Scientist: The target is a PepSY domain-containing protein from Elstera.

Target sequence: MLRFASAALALTLIAGGASAATLCKPAATPVSEDSVREMLTGKGYKDLKFGKDDGCMEAKGHNAAGKRVEIYIDPANGQIVKVKGE

Starting nanobody, numbered sequentially along the chain: QVQLVETGGGLVQAGGSLRLSCAASGRTFSNLAIAWFRQAPGTEREFVALISFLGKTTYADSVKGRFVISRDNDKNMAYLQMNSLKSEDTAIYYCGANEYVVYDRAGNLEQYQYWGQGTQVTVSS

The predicted pose of the binder on its target:
């Protein structure tokens, strides 16, 4: 029985000026880069380099069509929360 | 678009062995991560084992060393070999799947889009 709890529109507090609202909440035990790389590579992403940004795990690379992308991953659960460049 | 069917459940004495099979049809099997979950009456569905699309395996602590997950991409099958069975292993066993899961979070039910109907495993003493 799948429950689609589309309940969590995560509350994002956006501060003006140079401050940005944190897109992700840091995790005490984040998902590993290796597990995320496997998932992203399976989806067709390549040339992946990992970093951190906006509280998220960030993967920079290219999609299957060769376009440059930045992929933001929730470190608590490994879900993709945003993709720039697609 | 992906259908999963579990087989191989049944009645087995404690200490015995049983092999479950998860047959997949539809989209390309080699892209799927396959996991086994189980649910006993009055409990939540709990993680048992995962095999990722590249063959990385993850096990729940309660089954580690007794259960072995495997896959055969040529036959579109995943298997759960269950050894040294105990009464607490009695449950309905479900296979779940999705393309490209994060194996560090194998127990997260939300990662699995496709589910079988389940097969009953009963371990008697």
């Amino acid at each position: 029985m799948l429950r689609f709890a589309s309940a969590a529109l995560a509350l994002t507090l956006i501060a003006g000026g140079a401050s940005a609202a944190t897109l992700c909440k840091p995790a005490a035990t984040p998902v590993s880069e290796d597990s995320v790389r496997e998932m992203l590579t399976g989806k067709g992403y390549k040339d992946l380099k990992f970093g951190k940004d906006d509280g998220c795990m960030e993967a920079k690379g290219h999609n299957a069509a060769g376009k440059r992308v930045e992929i933001y991953i929730d470190p608590a659960n490994g879900q993709i929360v945003k993709v720039k460049g697609e | 678009q992906v259908q999963l069917v579990e087989t191989g459940g049944g009645l087995v004495q404690a200490g015995g062995s049983l092999r479950l099979s998860c047959a997949a049809s539809g989209r390309t099997f080699s892209n799927l991560a396959i996991a086994w979950f189980r649910q006993a009456p009055g409990t939540e569905r709990e993680f048992v084992a995962l095999i990722s699309f590249l063959g990385k395996t993850t096990y729940a602590d309660s089954v580690k060393g007794r259960f072995v997950i495997s896959r055969d991409n040529d036959k579109n099958m995943a298997y759960l070999q269950m050894n040294s069975l105990k009464s607490e292993d009695t449950a309905i066993y479900y296979c779940g799947a999705n393309e490209y899961v994060v194996y560090d979070r194998a127990g997260n039910l939300e990662q699995y889009q496709y589910w079988g109907q389940g097969t009953q495993v009963t371990v008697s003493s």

The structures and binding outcomes here all come from computation, with nothing measured.

The first variant changes the binder's leucine 54 to isoleucine in CDR2 and valine 101 to histidine in CDR3. Leu54 rests against the target's Glu38, while Val101 grazes its Met39. Is predicted binding better, worse or the same?

Colleague: Far worse. No reliable bound arrangement emerges, so the contacts cannot tell us which edit is responsible. The starting design remains the reference.

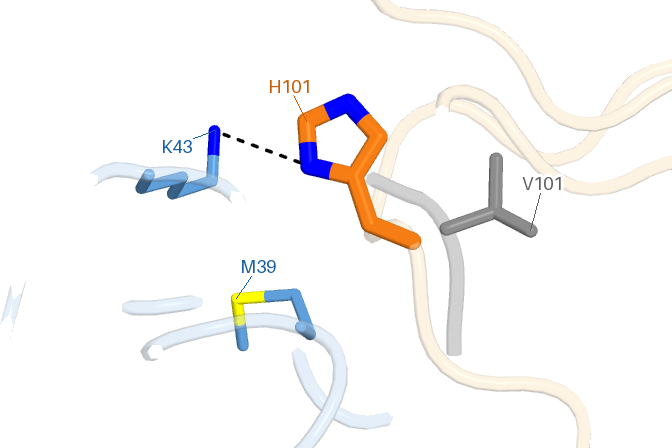
Valine 101 to histidine near target Met39 and Lys43, with the old side chain gray, the new one orange and target residues blue. These views use one predicted model apiece and draw its polar contacts as dashes; some don't hold up in repeat predictions, and the text doesn't count them.

Scientist: Next, in CDR3, come tyrosine 100 to aspartate and aspartate 104 to threonine. Tyr100 lies against target Met39, Gly42 and Lys43, hydrogen bonding to Gly42's backbone. Asp104 touches target Val31 and Ser35 and hydrogen bonds to Ser32. Does this hurt or help?

Colleague: It hurts predicted binding badly, and the model finds no convincing placement. Losing either the aromatic ring or the carboxylate that accepts hydrogen bonds could be responsible.

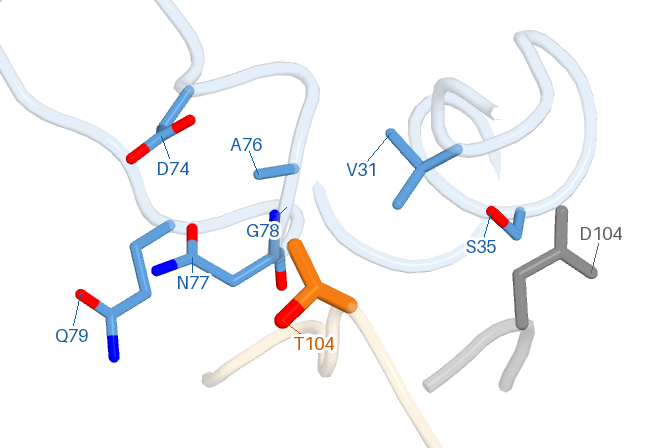
Aspartate 104 to threonine, overlaid on the earlier pose near target Val31, Ser35 and Asn77.

Scientist: Should I expect a boost from tyrosine 100 to glutamine with asparagine 108 to leucine? Tyr100 has those same contacts, and Asn108, also in CDR3, brushes target Asn77.

Colleague: Yes, a boost is predicted, and this becomes the reference. Gln100 meets target Ile80 instead, while Leu108 still only brushes Asn77. The binder's Leu54 gains target Thr41, and its Val102 trades target Val31 for Val36. The loops may seat better, though neither edit can take sole credit.

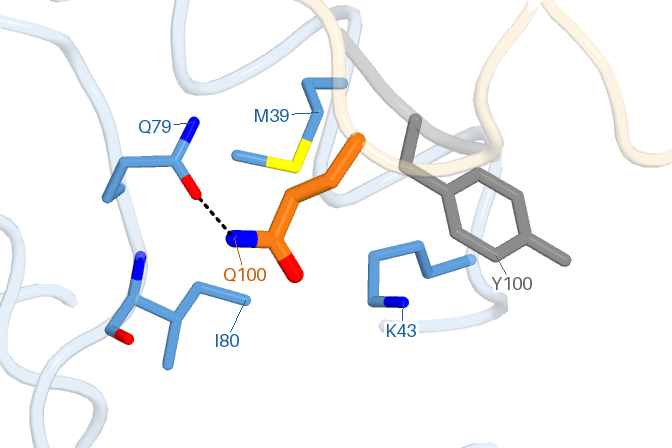
Tyrosine 100 to glutamine, with the old binder overlaid on the new pose near target Met39, Lys43 and Ile80.

Scientist: Now take phenylalanine 53 to tryptophan in CDR2 and tyrosine 103 to phenylalanine in CDR3. Phe53 touches target Gly42, and Tyr103 lies along the target's helix at Asp34, Ser35 and Glu38. Is this version a better binder?

Colleague: No, it is predicted to be much poorer. Trp53 adds target Met39 and Phe103 keeps the same partners, so the contacts don't explain it. The larger ring or the missing hydroxyl might matter.

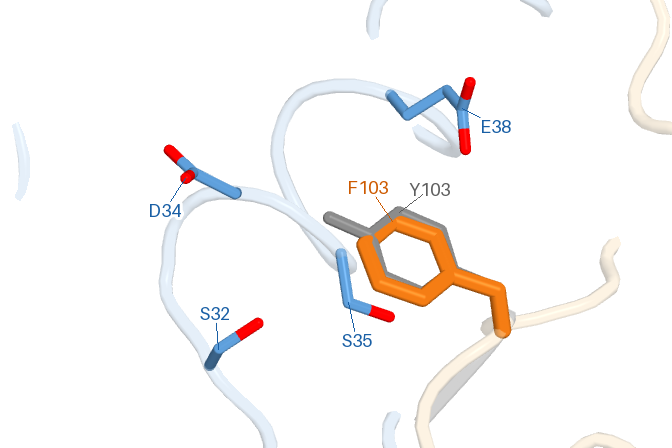
Tyrosine 103 to phenylalanine beside target Asp34, Ser35 and Glu38.

Scientist: Does glutamine 100 to tyrosine with tyrosine 103 to leucine give better affinity? Gln100 touches target Ile80, and Tyr103 covers the helix.

Colleague: No, predicted affinity is far poorer. Tyr100 returns to target Met39, Gly42 and Lys43, but Leu103 hardly reaches Ser35 and Glu38. The recently gained contacts with target Thr41 and Val36 disappear. Leucine may cover the helix poorly, although the restored tyrosine could share the blame.

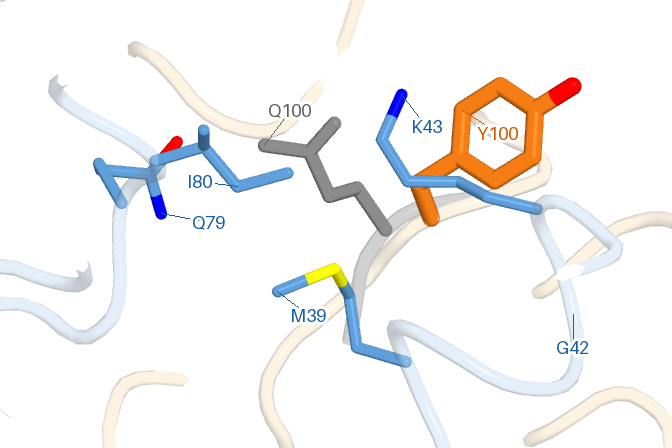
Glutamine 100 to tyrosine among target Met39, Gly42, Lys43 and Ile80.

Scientist: What about phenylalanine 53 to histidine and valine 101 to alanine? Phe53 sits on target Gly42, and Val101 skims target Met39. Better, worse or the same?

Colleague: About the same in the prediction, so the reference stands. His53 touches both Met39 and Gly42, Ala101 still skims Met39, and the binder's Glu99 forms a salt bridge with target Lys43. Both positions seem to tolerate something smaller, unless the edits offset each other.

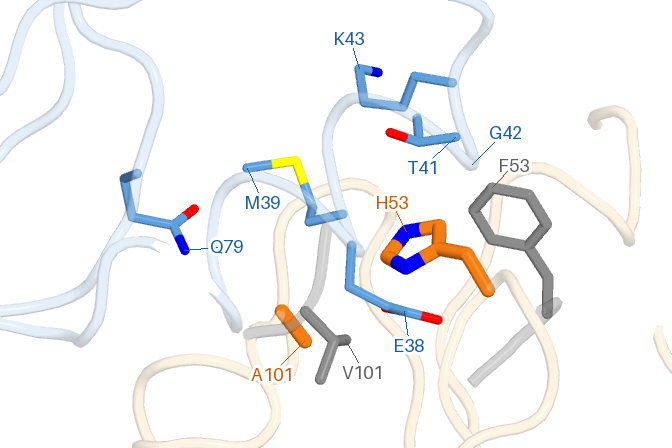
Phenylalanine 53 to histidine and valine 101 to alanine near target Met39, Gly42 and Lys43.

Scientist: Consider aspartate 104 to tyrosine alone. Asp104 touches target Val31 and hydrogen bonds to Ser32 and Ser35. Does that hurt or help?

Colleague: It hurts severely in the model, leaving no dependable pose. Asp104 sits where the target's helix begins, a place where a short carboxylate can accept hydrogen bonds from backbone and serine hydroxyls. A bulky ring probably cannot reproduce that geometry.

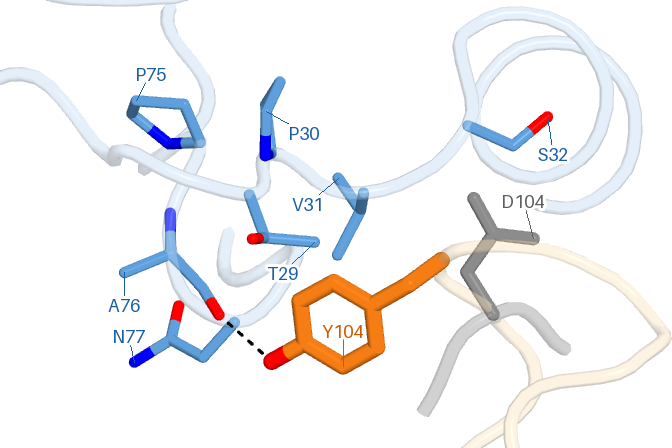
Aspartate 104 to tyrosine near target Thr29, Val31 and Ser32.

Scientist: Should I expect a boost from glycine 55 to tyrosine with tyrosine 103 to arginine? Gly55, in CDR2, only just reaches target Glu38, and Tyr103 spans Asp34, Ser35 and Glu38.

Colleague: No, expect a steep decline. Tyr55 finds no lasting partner. Arg103 forms a salt bridge with Glu38 but gives up the ring's packing. An exposed charge pair may be poor compensation, though replacing the flexible glycine could also cost something.

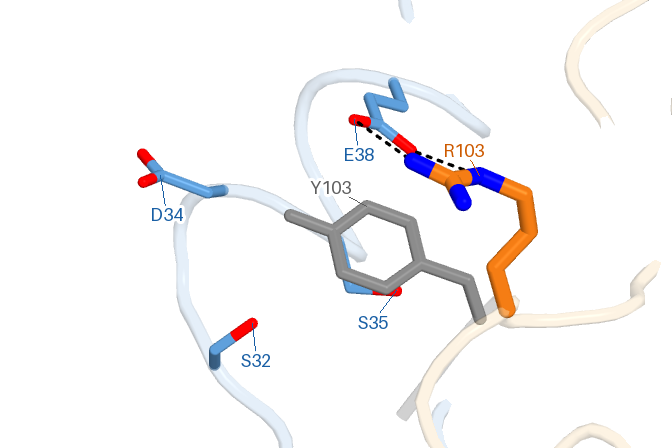
Tyrosine 103 to arginine beside target Asp34, Ser35 and Glu38.

Scientist: Next are phenylalanine 53 to asparagine and, in CDR3, arginine 105 to phenylalanine. Phe53 touches target Gly42. Arg105 leans on target Val31 and hydrogen bonds to the backbone of Thr29 and Ala76. Is this a better binder?

Colleague: Yes, it is predicted to be better, and both edits enter the reference. Asn53 hydrogen bonds to Gly42's backbone, while Phe105 nestles against Val31, Ala76 and Asn77 in the target's loops. The binder's Glu99 also pairs with target Lys43. The new hydrogen bond and the nonpolar packing could each contribute.

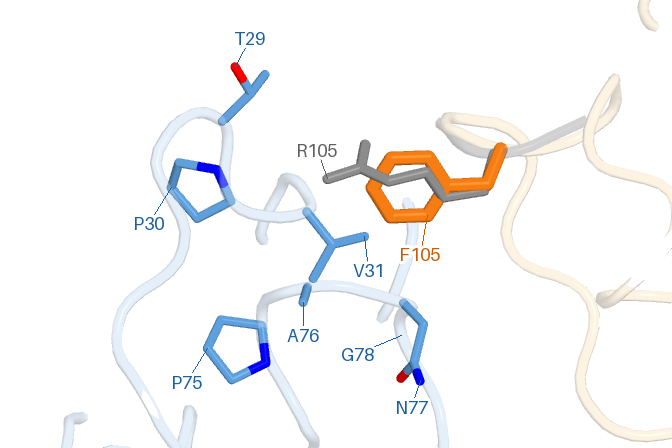
Arginine 105 to phenylalanine among target Thr29, Val31, Ala76 and Asn77.

Scientist: Does tyrosine 103 to glutamine alone improve affinity? Besides lying along the target's helix, Tyr103 now makes a backbone hydrogen bond to target Ser35.

Colleague: No, computed affinity is far poorer, with no trustworthy pose. This isolates position 103 and suggests that a flexible polar side chain cannot replace tyrosine's broad, rigid surface.

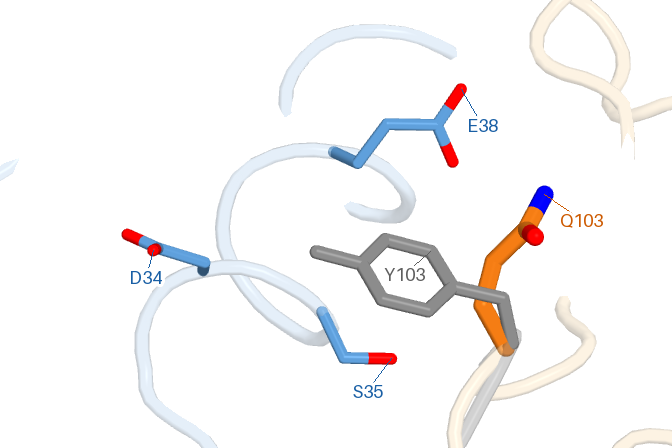
Tyrosine 103 to glutamine, overlaid on the earlier pose beside target Asp34, Ser35 and Glu38.

Scientist: Take leucine 54 to phenylalanine with tyrosine 103 to arginine. Leu54 touches target Glu38, Thr41 and Gly42, and Tyr103 has its usual helix contacts. Better, worse or the same?

Colleague: Much worse, by prediction. Phe54 keeps Thr41 and Gly42 but leaves Glu38. The binder's Arg103 and Lys56 form salt bridges with Glu38, while its Ser52 loses a hydrogen bond there. Charge pairing apparently does not make up for the lost contacts.

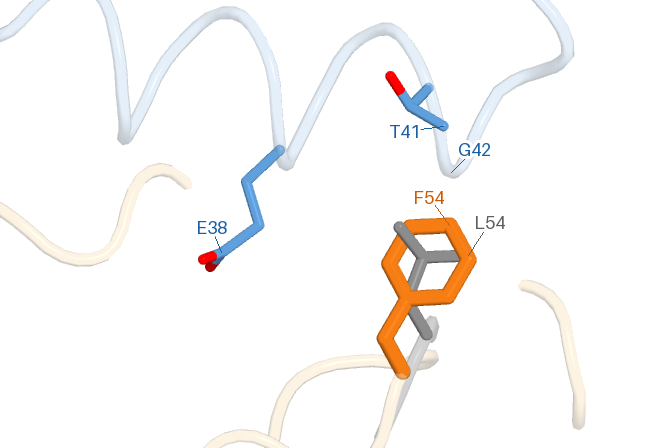
Leucine 54 to phenylalanine beside target Glu38, Thr41 and Gly42.

Scientist: Does phenylalanine 105 to glycine hurt or help? The ring lies against target Val31, Ala76 and Asn77.

Colleague: It hurts predicted binding greatly. Gly105 scarcely reaches Val31, and the binder's Tyr103 and Asp104 lose their backbone hydrogen bonds to target Ser35. Removing the side chain probably uncovers that patch and loosens the neighboring stretch of CDR3.

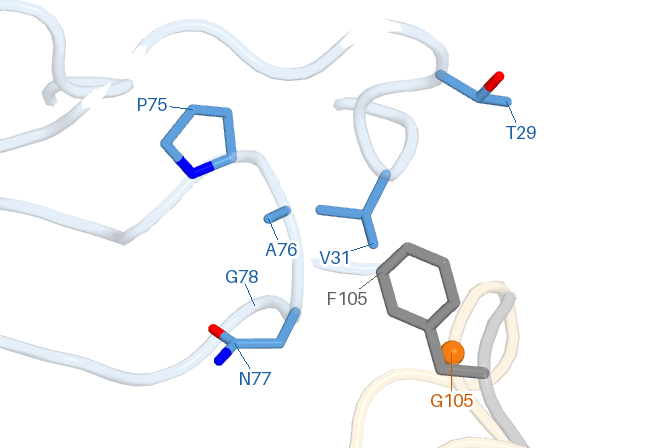
Phenylalanine 105 to glycine near target Val31, Ala76 and Asn77.

Scientist: Should I expect a boost from asparagine 53 to methionine? Asn53 touches target Gly42 and hydrogen bonds to its backbone.

Colleague: Yes, the model favors it, and it becomes the reference. Met53 lies across Gly42 and Lys43, although that hydrogen bond goes, as does the salt bridge from the binder's Glu99 to target Lys43. Glycine leaves the helix surface open, so a flexible nonpolar chain may settle there and against lysine's hydrocarbon stem.

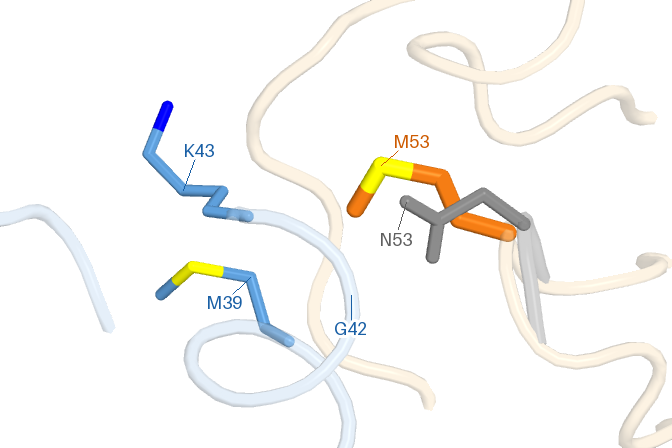
Asparagine 53 to methionine, with the old binder overlaid on the new pose near target Gly42 and Lys43.

Scientist: Now try leucine 54 to histidine with phenylalanine 105 to valine. Leu54 touches target Glu38, Thr41 and Gly42, and Phe105 covers target Val31, Ala76 and Asn77. Is this version better?

Colleague: No, it is modelled as a far poorer binder. His54 adds hydrogen bonds to Glu38 and Gly42's backbone, while Val105 loses Ala76. Valine may be too short, or the new bonds may not repay taking histidine out of water.

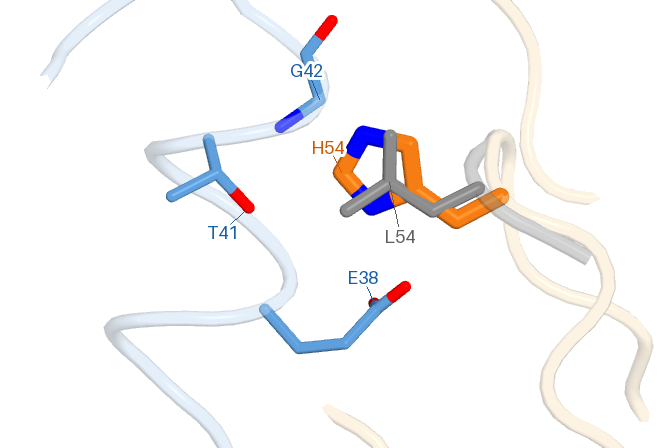
Leucine 54 to histidine beside target Glu38, Thr41 and Gly42.

Scientist: Does valine 101 to phenylalanine with tyrosine 103 to arginine raise affinity? Val101 grazes target Met39, and Tyr103 lies along Asp34, Ser35 and Glu38.

Colleague: No, expected affinity is far lower, and the binder has no credible placement. Losing the tyrosine could suffice, though a ring at 101 might also crowd the loop.

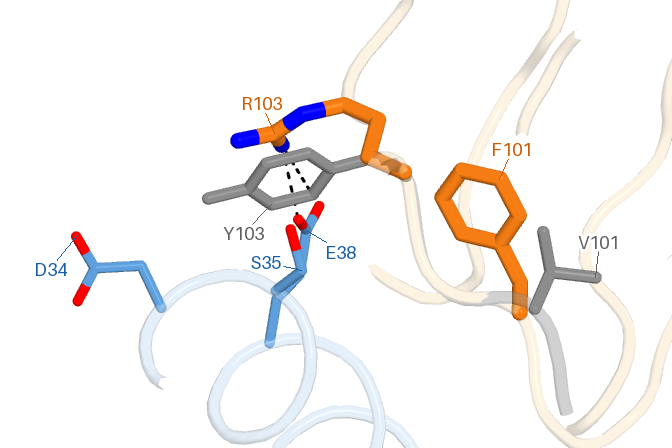
Tyrosine 103 to arginine and valine 101 to phenylalanine, with target Asp34, Ser35 and Glu38.

Scientist: What about phenylalanine 105 to arginine with leucine 109 to lysine? Phe105 covers target Val31, Ala76 and Asn77, while Leu109, in CDR3, has no persistent target contact. Better, worse or the same?

Colleague: Predicted binding is about the same, so we keep the reference. Lys109 also stays clear of the target. Arg105 touches Val31 and Asn77 and hydrogen bonds to the backbone of Thr29 and Ala76. This patch seems to accept either large side chain, which cautions against crediting the earlier gain to phenylalanine alone.

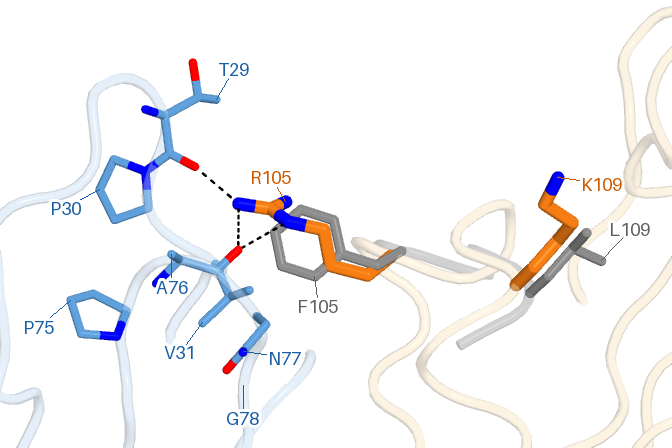
Phenylalanine 105 to arginine and leucine 109 to lysine, with target Thr29, Val31, Ala76 and Asn77.

Scientist: Do glutamate 99 to glycine and aspartate 104 to leucine hurt or help? Glu99, in CDR3, brushes target Lys43, and Asp104 hydrogen bonds to target Ser32 and Ser35.

Colleague: They hurt badly in the prediction, and no reliable complex forms. Leucine's side chain cannot accept hydrogen bonds, which fits the other losses at 104. Glycine might also make the loop too mobile.

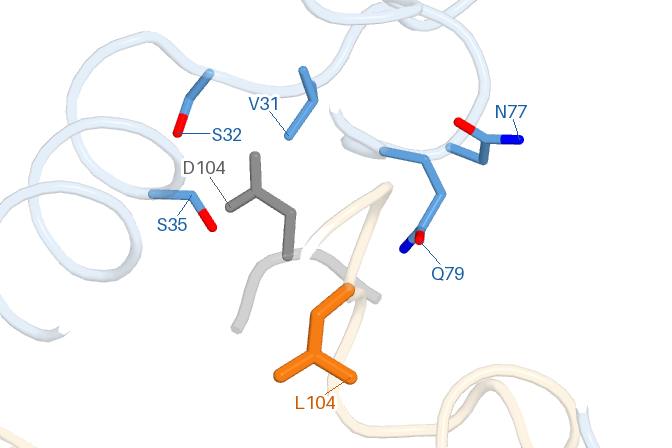
Aspartate 104 to leucine, overlaid on the earlier pose near target Val31, Ser32 and Ser35.

Scientist: Should I expect a boost from tyrosine 103 to serine with phenylalanine 105 to tyrosine? Tyr103 covers the target's helix, and Phe105 its Val31, Ala76 and Asn77.

Colleague: No, expect a large decline. Tyr105 keeps those partners and adds a hydrogen bond to Ala76's backbone, but Ser103 retains only a faint touch on target Ser35. The uncovered helix is the likelier cause.

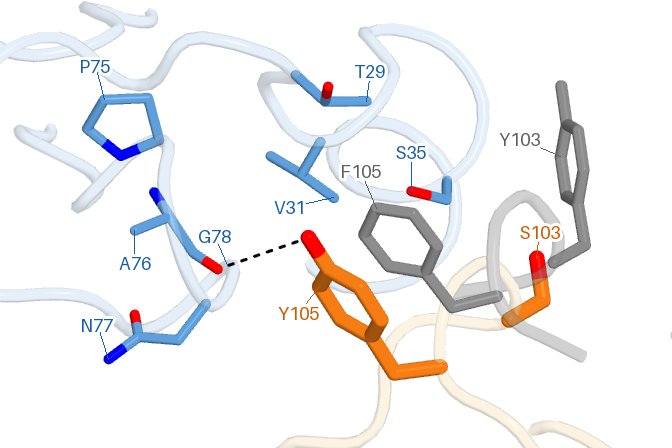
Phenylalanine 105 to tyrosine and tyrosine 103 to serine near target Val31, Ser35, Ala76 and Asn77.

Scientist: Take tyrosine 103 to threonine with tyrosine 112 to arginine. Tyr103 meets target Asp34, Ser35 and Glu38, while Tyr112, in CDR3, has no regular target contact. Is this a better binder?

Colleague: No, it is predicted to be far poorer, without a convincing pose. Threonine probably cannot stand in for the ring, although the edit at 112 could also disturb the loop.

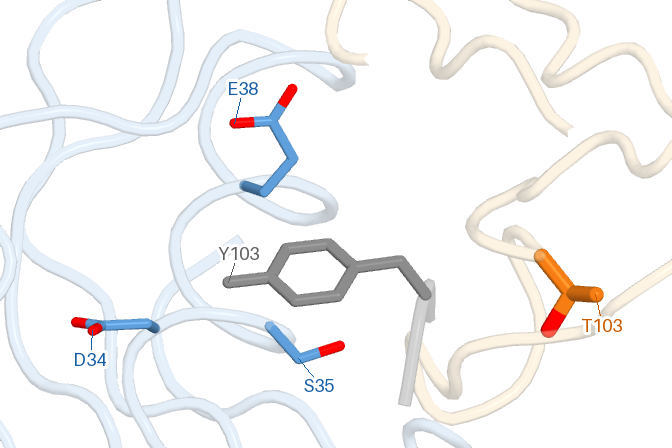
Tyrosine 103 to threonine, overlaid on the earlier pose beside target Asp34, Ser35 and Glu38.

Scientist: Which design comes out best overall?

Colleague: The reference carrying Met53, Gln100, Phe105 and Leu108. It is predicted to bind far better than the start, with a confidently modelled interface.

Its sequence is: QVQLVETGGGLVQAGGSLRLSCAASGRTFSNLAIAWFRQAPGTEREFVALISMLGKTTYADSVKGRFVISRDNDKNMAYLQMNSLKSEDTAIYYCGANEQVVYDFAGLLEQYQYWGQGTQVTVSS

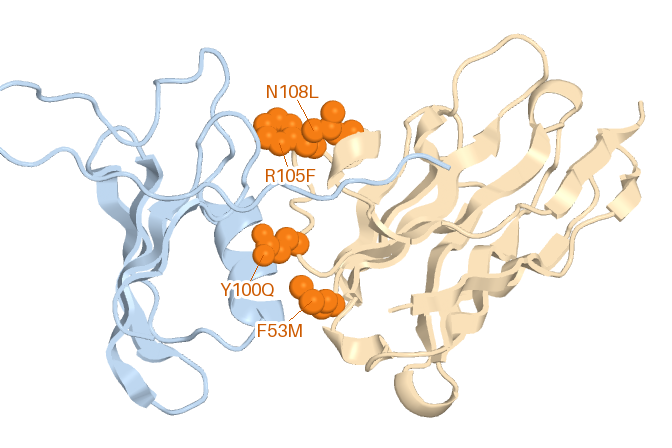
The final complex, with the target pale blue, the binder pale orange and side chains that differ from the start as orange spheres.

Scientist: What does this target want from a binder?

Colleague: The predictions favor a CDR3 that covers the start of the target's helix and the adjoining loops. Binder position 103 favors tyrosine against target Asp34, Ser35 and Glu38, and 104 favors aspartate, hydrogen bonded to target Ser32. Every variant replacing either fares far worse, though most carry another edit. Position 105 suits a large side chain, phenylalanine or arginine, over target Val31 and Asn77. Val102, never varied, provides nonpolar packing against target Val31, Val36 and Met39, while Gln100, introduced together with Leu108, reaches target Lys43 and Ile80.

In CDR2, the predictions favor methionine at 53 over target Gly42 and Lys43. Leucine stays at 54 against target Glu38, Thr41 and Gly42, with the binder's Ser52 hydrogen bonding to Glu38. They argue against glycine at 105 and, less firmly, against rings at 101 or trading the packing at 54 and 103 for extra hydrogen bonds or salt bridges to target Glu38.